# A minibinder on the strands, loops and helices of a DUF4240 protein

The surface we looked at ran from a group of strands, across a loop, to neighbouring helices. It belonged to a DUF4240 domain-containing protein from Thermoactinomycetaceae, and a 76-residue minibinder covered it.

Target sequence: MLAEWLITEYEQNGHLAAEGEVYLPVSAIHEFVKDCVDLNIAIIGLDYVLKQDENFYIRLNSLDCSEILASFTDWNSLVEYCNHIVLSNIEGEQTSENMEYFIPIMIEEFNWRISHLL

Starting binder: MSYREFSDLTGFKLPPGLETEEFRKVKKEYFELVKKAKKKGDFLSEEEARPIRKLRREVIKLELEIARKKREEEER

Structure prediction before any mutation:
């Protein structure tokens, strides 16, 4: 899974949550989106995470592109559209000084072609 | 972006018969929970968020199935 491997490349400055999920550093979000574009991975959702003392708080659904998946018949077009929306979302969220991490929701072409494998 | 936002911007509507009543119910439940959470002040504890994020994964699985069925119908 390219997406799982990509997450591990950012883990060092991230946070490994109790359930094994990695919260990625917001400082890397633009580089991460570029990597997804280069690897043909679609980012279909983003949550942001505030760390306050020893606790983590999640801002759900800063981005959710899942509902438009049926609008595409071409994977490359889907990736381009979704990841472009992600970049626009990041621009709107950059004014929040308290967000330290993000959580991407990603799909690869095989997920989109064979939905039962997600 | 929500379905409503995407539909309003592009005019897209799901083809008849691809979306089940159960799927609409799950989607409605998910979006109502997110809406309530945002009214509370934008942030949830990890424990509060866990069931909502789990339901989102179910919604995504259903959206992928609808997308696959649409492509199969168009391929003939």
């Amino acid at each position: 899974m390219l997406a799982e491997w990509l997450i591990t490349e950012y883990e060092q400055n991230g946070h490994l949550a109790a359930e094994g999920e990695v919260y990625l550093p917001v400082s890397a979000i633009h580089e991460f989106v570029k990597d997804c574009v280069d690897l043909n991975i679609a980012i279909i959702g983003l949550d942001y995470v505030l760390k306050q003392d020893e606790n983590f708080y999640i801002r759900l659904n800063s981005l959710d592109c899942s509902e438009i998946l049926a609008s595409f018949t071409d994977w490359n077009s889907l990736v381009e559209y979704c990841n472009h929306i992600v970049l626009s979302n990041i621009e709107g969220e950059q004014t929040s000084e308290n967000m330290e991490y993000f959580i991407p929701i990603m799909i690869e072409e095989f997920n989109w072609r064979i939905s039962h494998l997600l | 972006m929500s379905y409503r936002e995407f539909s309003d911007l592009t005019g897209f509507k799901l083809p008849p018969g691809l979306e089940t009543e159960e799927f609409r119910k799950v989607k409605k439940e998910y979006f109502e929970l997110v809406k309530k959470a945002k009214k509370k002040g934008d942030f949830l504890s990890e424990e509060e968020a866990r069931p909502i994020r789990k339901l989102r994964r179910e919604v995504i699985k259903l959206e992928l199935e609808i997308a696959r069925k649409k492509r199969e119908e168009e391929e003939r």

Every structure and outcome here came from computational prediction, and nothing was measured. Each variant was made from the best design so far, the baseline, and replaced it only if it did better.

## The binder's N-terminal loop and the target's strands

Introducing tyrosine in place of Phe6 raised the binder's predicted affinity. The ring left target Ile68 and Tyr81 for Leu63, and binder Asp42 gained a backbone hydrogen bond to target Leu60. Perhaps the hydroxyl favored this new seating. This became the baseline.

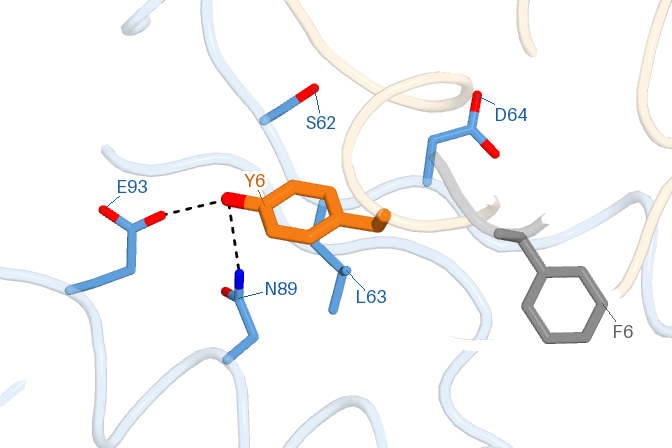
Tyrosine in place of Phe6 near target Leu63, with the old side chain gray, the new one orange and target residues blue. In every panel, a dashed line is a polar contact in that particular model; the description keeps to bonds found in a majority of the models.

With leucine in place of Glu46 and glutamate in place of Ala49, the variant seemed to bind far less strongly in the model. No reliable pose emerged. Glu46 had hydrogen-bonded to target Tyr23, and Ala49 had rested against target Ile58, a plausibly poor neighbour for a charge.

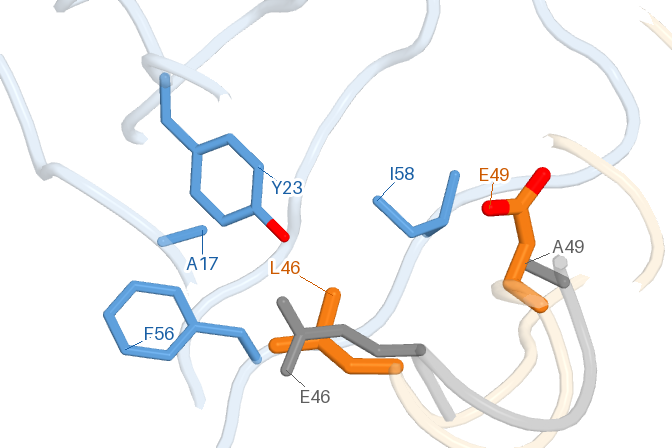
Leucine in place of Glu46 and glutamate in place of Ala49, with target Tyr23, Phe56 and Ile58.

For methionine in place of Leu44, predicted binding was essentially unchanged. The backbone hydrogen bond to target Ile58 survived, and new side-chain contacts with Ile58 and Leu60 brought no clear benefit.

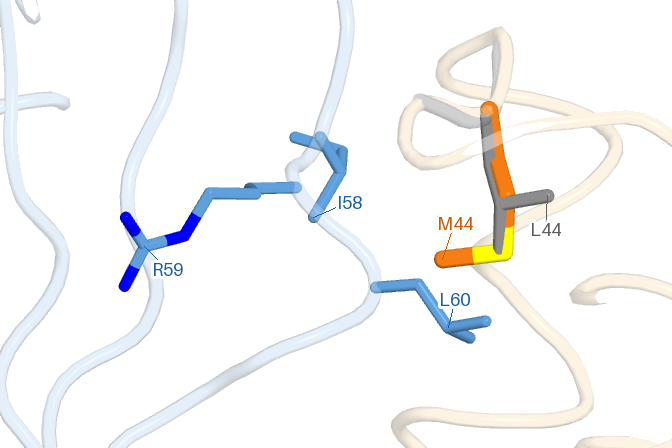
Methionine in place of Leu44, beside target Ile58 and Leu60.

Introducing valine in place of Tyr3 and asparagine in place of Glu5 raised predicted affinity. Position 3 gave up its hydrogen bond and packing with target Glu67, while position 5 stayed peripheral. Binder Phe12 gained a backbone hydrogen bond to Glu67, so the loop may have settled better. Both mutations entered the baseline.

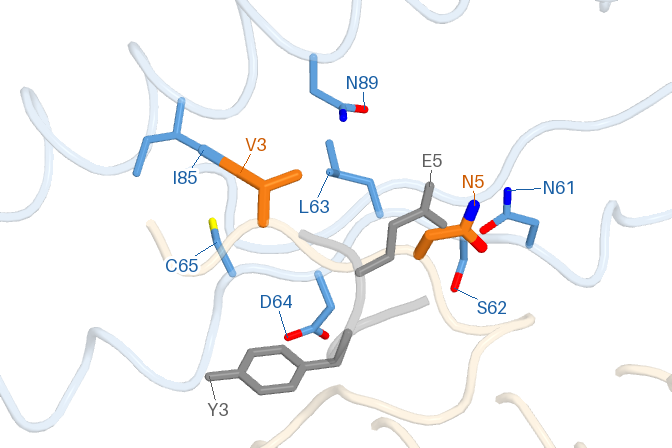
Valine in place of Tyr3 and asparagine in place of Glu5, near target Asn61 through Cys65.

## The target's central loop and its flanks

The variant with phenylalanine in place of Arg4 and leucine in place of Glu63 was predicted to bind far less strongly. Arg4 had no stable partner, and the new ring only grazed the target. Position 63 lost its hydrogen bond to target Ser66, a possible cost despite removing a negative charge near target Asp64.

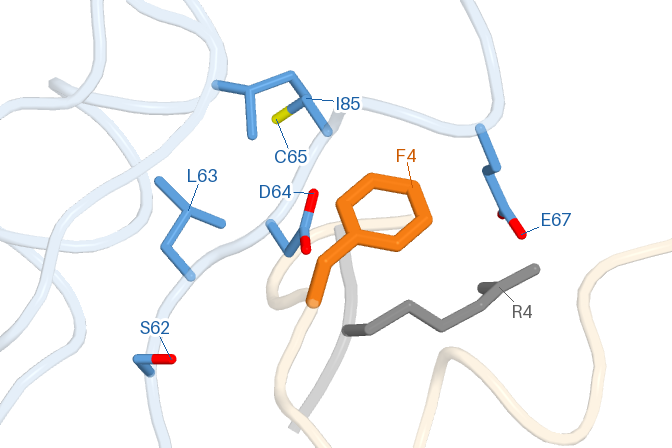
Phenylalanine in place of Arg4, near target Ser62, Leu63 and Asp64.

For aspartate in place of Glu46 with asparagine in place of Arg56, modelled binding was far worse. Aspartate still reached target Tyr23 and Phe56. Asparagine, short and neutral, lost arginine's salt bridges to target Asp47 and Asp64 along with its other contacts, and the binder shifted. That looked the likelier cause.

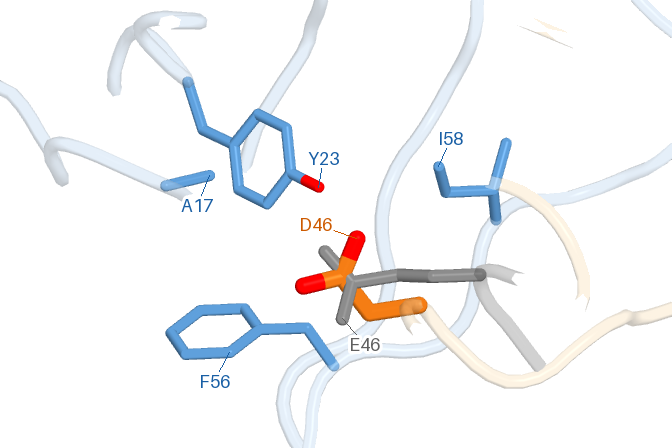
Aspartate in place of Glu46, with target Tyr23 and Phe56.

Introducing glutamate in place of Lys13 and glycine in place of Leu14 lowered predicted affinity. Both positions let go of target Glu67, losing a backbone hydrogen bond and packing, respectively. Charge repulsion or glycine's flexibility could have unsettled the loop.

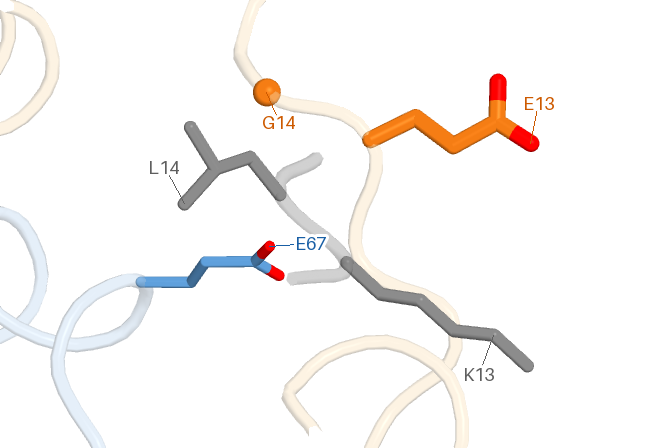
Glutamate in place of Lys13 and glycine in place of Leu14, with target Glu67.

The variant with histidine in place of Leu44 appeared to bind less strongly in the prediction. It kept the backbone bond to target Ile58 and touched Leu60, but binder Ala37 lost Leu60. A polar ring probably suited this greasy spot less than leucine or methionine did.

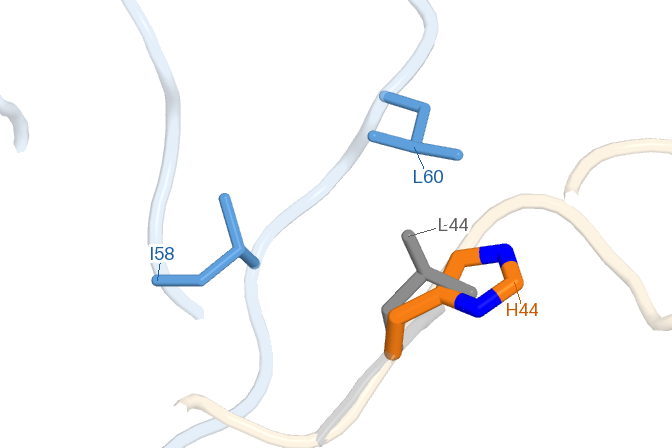
Histidine in place of Leu44, beside target Ile58 and Leu60.

For phenylalanine in place of Arg4 alone, the interface was predicted to bind about as well as the baseline's. The ring now lay against target Leu63, Ile85 and Asn89, to no clear advantage. That pointed to leucine at binder position 63 as the problem in the earlier pair.

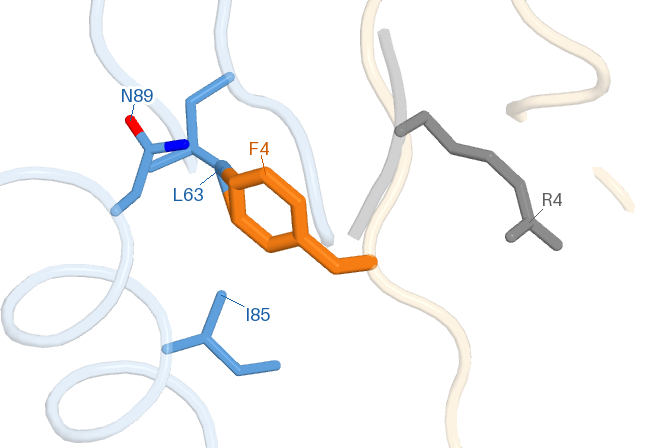
Phenylalanine in place of Arg4, with target Leu63, Ile85 and Asn89.

## The target's C-terminal end

Introducing leucine in place of Arg71 sharply lowered predicted affinity. Arginine had lain against target Trp112 and hydrogen-bonded to its backbone. Leucine, whose side chain cannot make that bond, met target Phe110 and Ile114 instead, and the binder moved. The arginine apparently anchored this end.

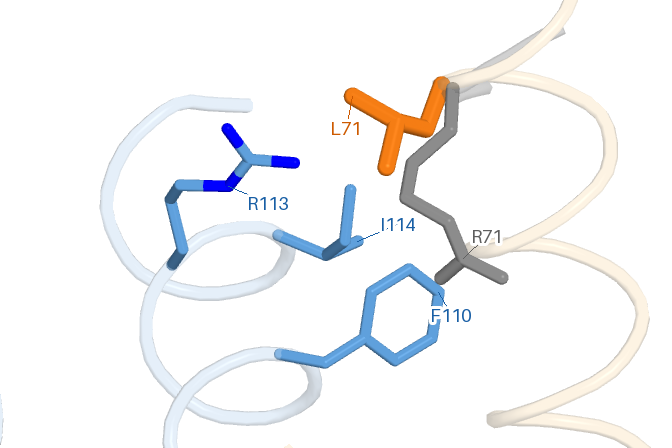
Leucine in place of Arg71, with target Phe110, Arg113 and Ile114.

With asparagine in place of Gly11 and alanine in place of Glu65, the variant was expected to bind less strongly. Position 11 lost its faint contact with target Glu67, and position 65 no longer reached target Ser115. Binder Phe12 and Lys13 also lost their backbone bonds to Glu67, though neither mutation could be singled out.

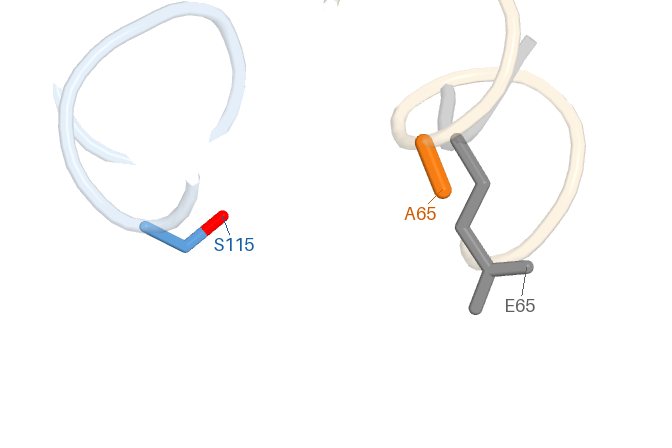
Alanine in place of Glu65, with target Ser115.

## The target's strand edge and the surface beyond it

For valine in place of Phe43, computed binding hardly changed. The smaller side chain kept target Tyr57 and Arg59 but lost Leu50 and Met99, suggesting that those contacts contributed little.

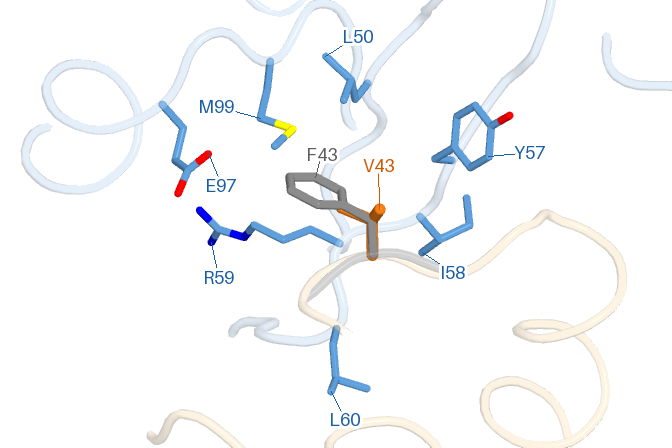
Valine in place of Phe43, with target Leu50, Tyr57, Arg59 and Met99.

Introducing methionine in place of Ala49 raised predicted affinity. Alanine had touched only target Ile58, whereas methionine also reached Leu60, and binder Leu44 closed against Leu60 too. The longer, flexible side chain probably filled out this hydrophobic patch. This became the baseline.

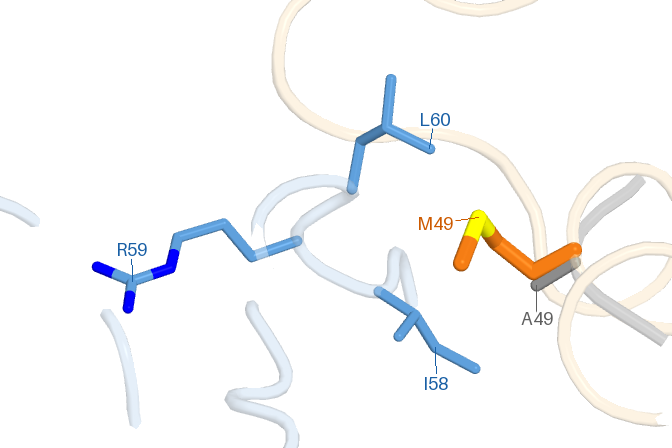
Methionine in place of Ala49, beside target Ile58 and Leu60.

The variant with isoleucine in place of Glu46 seemed, by prediction, to bind about as strongly as the baseline. It gave up target Tyr23, kept Phe56 and gained Ile58. So the Tyr23 hydrogen bond looked dispensable, which cast further suspicion on the mutations at positions 49 and 56 in the earlier pairs.

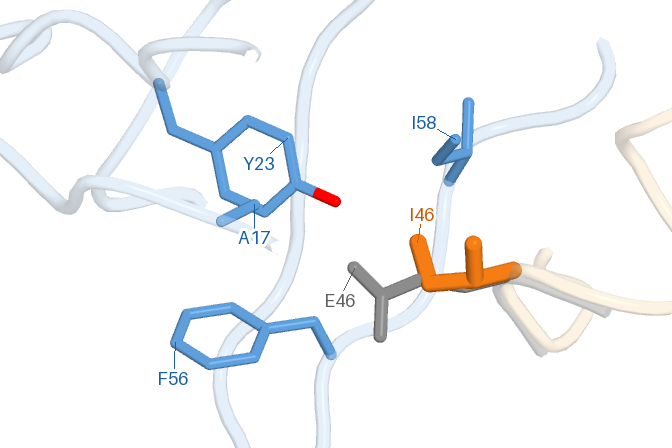
Isoleucine in place of Glu46, with target Tyr23, Phe56 and Ile58.

For arginine in place of Lys38, modelled binding stayed about level. Arginine kept the contact with target Leu60 and added a hydrogen bond to Asn61, which may merely have replaced one to water.

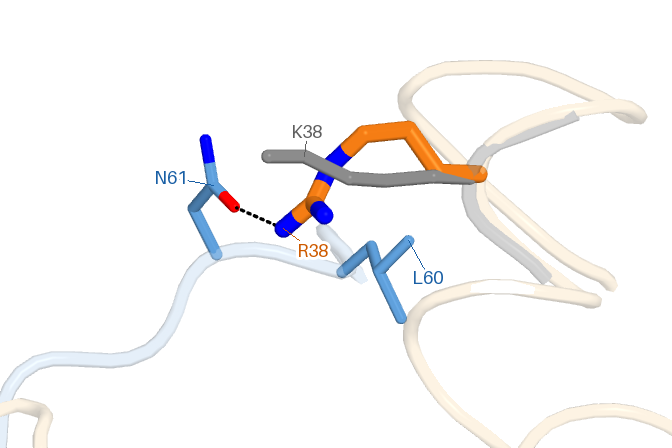
Arginine in place of Lys38, with target Leu60 and Asn61.

Introducing tyrosine in place of Phe43 left predicted affinity about the same. The ring held target Leu50, Tyr57 and Arg59, and traded Met99 for a hydrogen bond to Glu97. Again, this position looked tolerant.

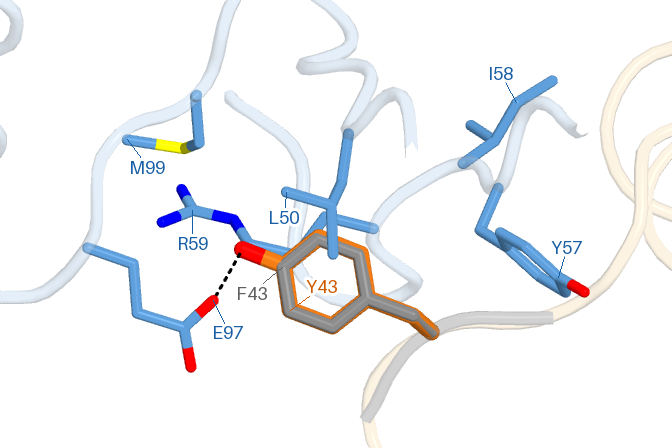
Tyrosine in place of Phe43, with target Leu50, Tyr57, Arg59, Glu97 and Met99.

The variant with tyrosine in place of Phe43 and histidine in place of Leu64 was predicted to bind far less strongly. Tyrosine made the same contacts as when it was neutral alone, which implicated histidine. Leucine had nestled among target Leu69, Trp112, Ser115 and Leu117, but histidine only brushed Leu69 and Ser115, and the binder shifted. This largely hydrophobic site apparently disfavored a polar ring.

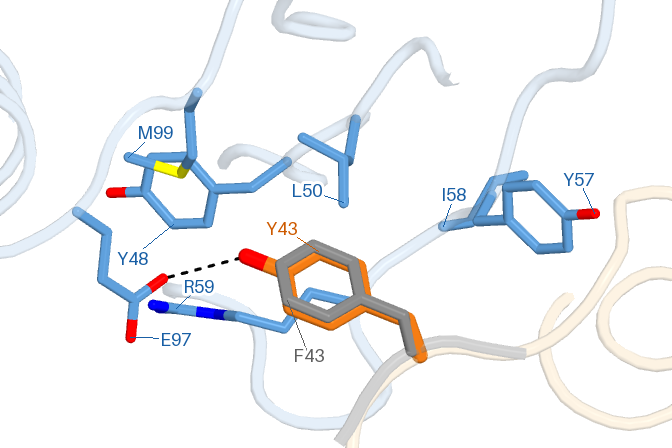
Tyrosine in place of Phe43, with target Tyr48, Leu50, Tyr57, Arg59 and Glu97.

## The whole interface

The best design carried valine in place of Tyr3, asparagine in place of Glu5, tyrosine in place of Phe6 and methionine in place of Ala49. It was predicted to bind far better than the start, with a confidently modelled interface.

Final binder: MSVRNYSDLTGFKLPPGLETEEFRKVKKEYFELVKKAKKKGDFLSEEEMRPIRKLRREVIKLELEIARKKREEEER

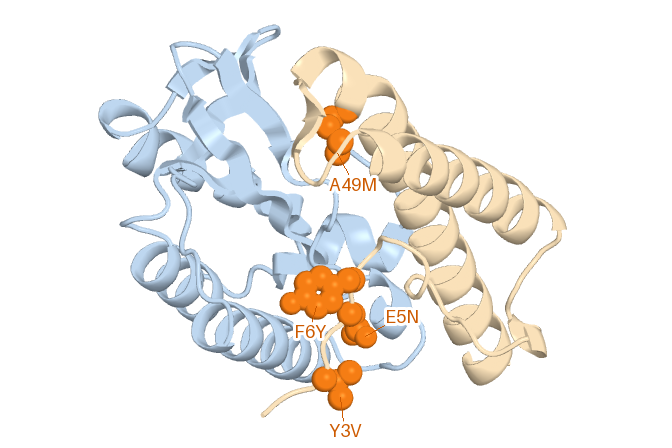
The final complex, with the target pale blue, the binder pale orange and the changed side chains as orange spheres.

So what did this target want? The predictions favored binder backbone bonds from positions 42 and 44 to target Leu60 and Ile58, backed by methionine at 49 and leucine or methionine at 44. They favored tyrosine at binder position 6, against target Leu63, and a loop at 12 to 14 holding target Glu67.

Along the binder's second helix, they favored Arg71 and Leu64 against target Trp112. Less directly, they supported Arg56 between target Asp47 and Asp64, and Glu63 bonded to target Ser66. Binder positions 4, 38, 43 and 46 accepted substitutions without predicted gain.

The things to avoid were histidine at binder positions 44 and 64, leucine at 63 and 71, and probably a negative charge at 49 or the loss of arginine at 56.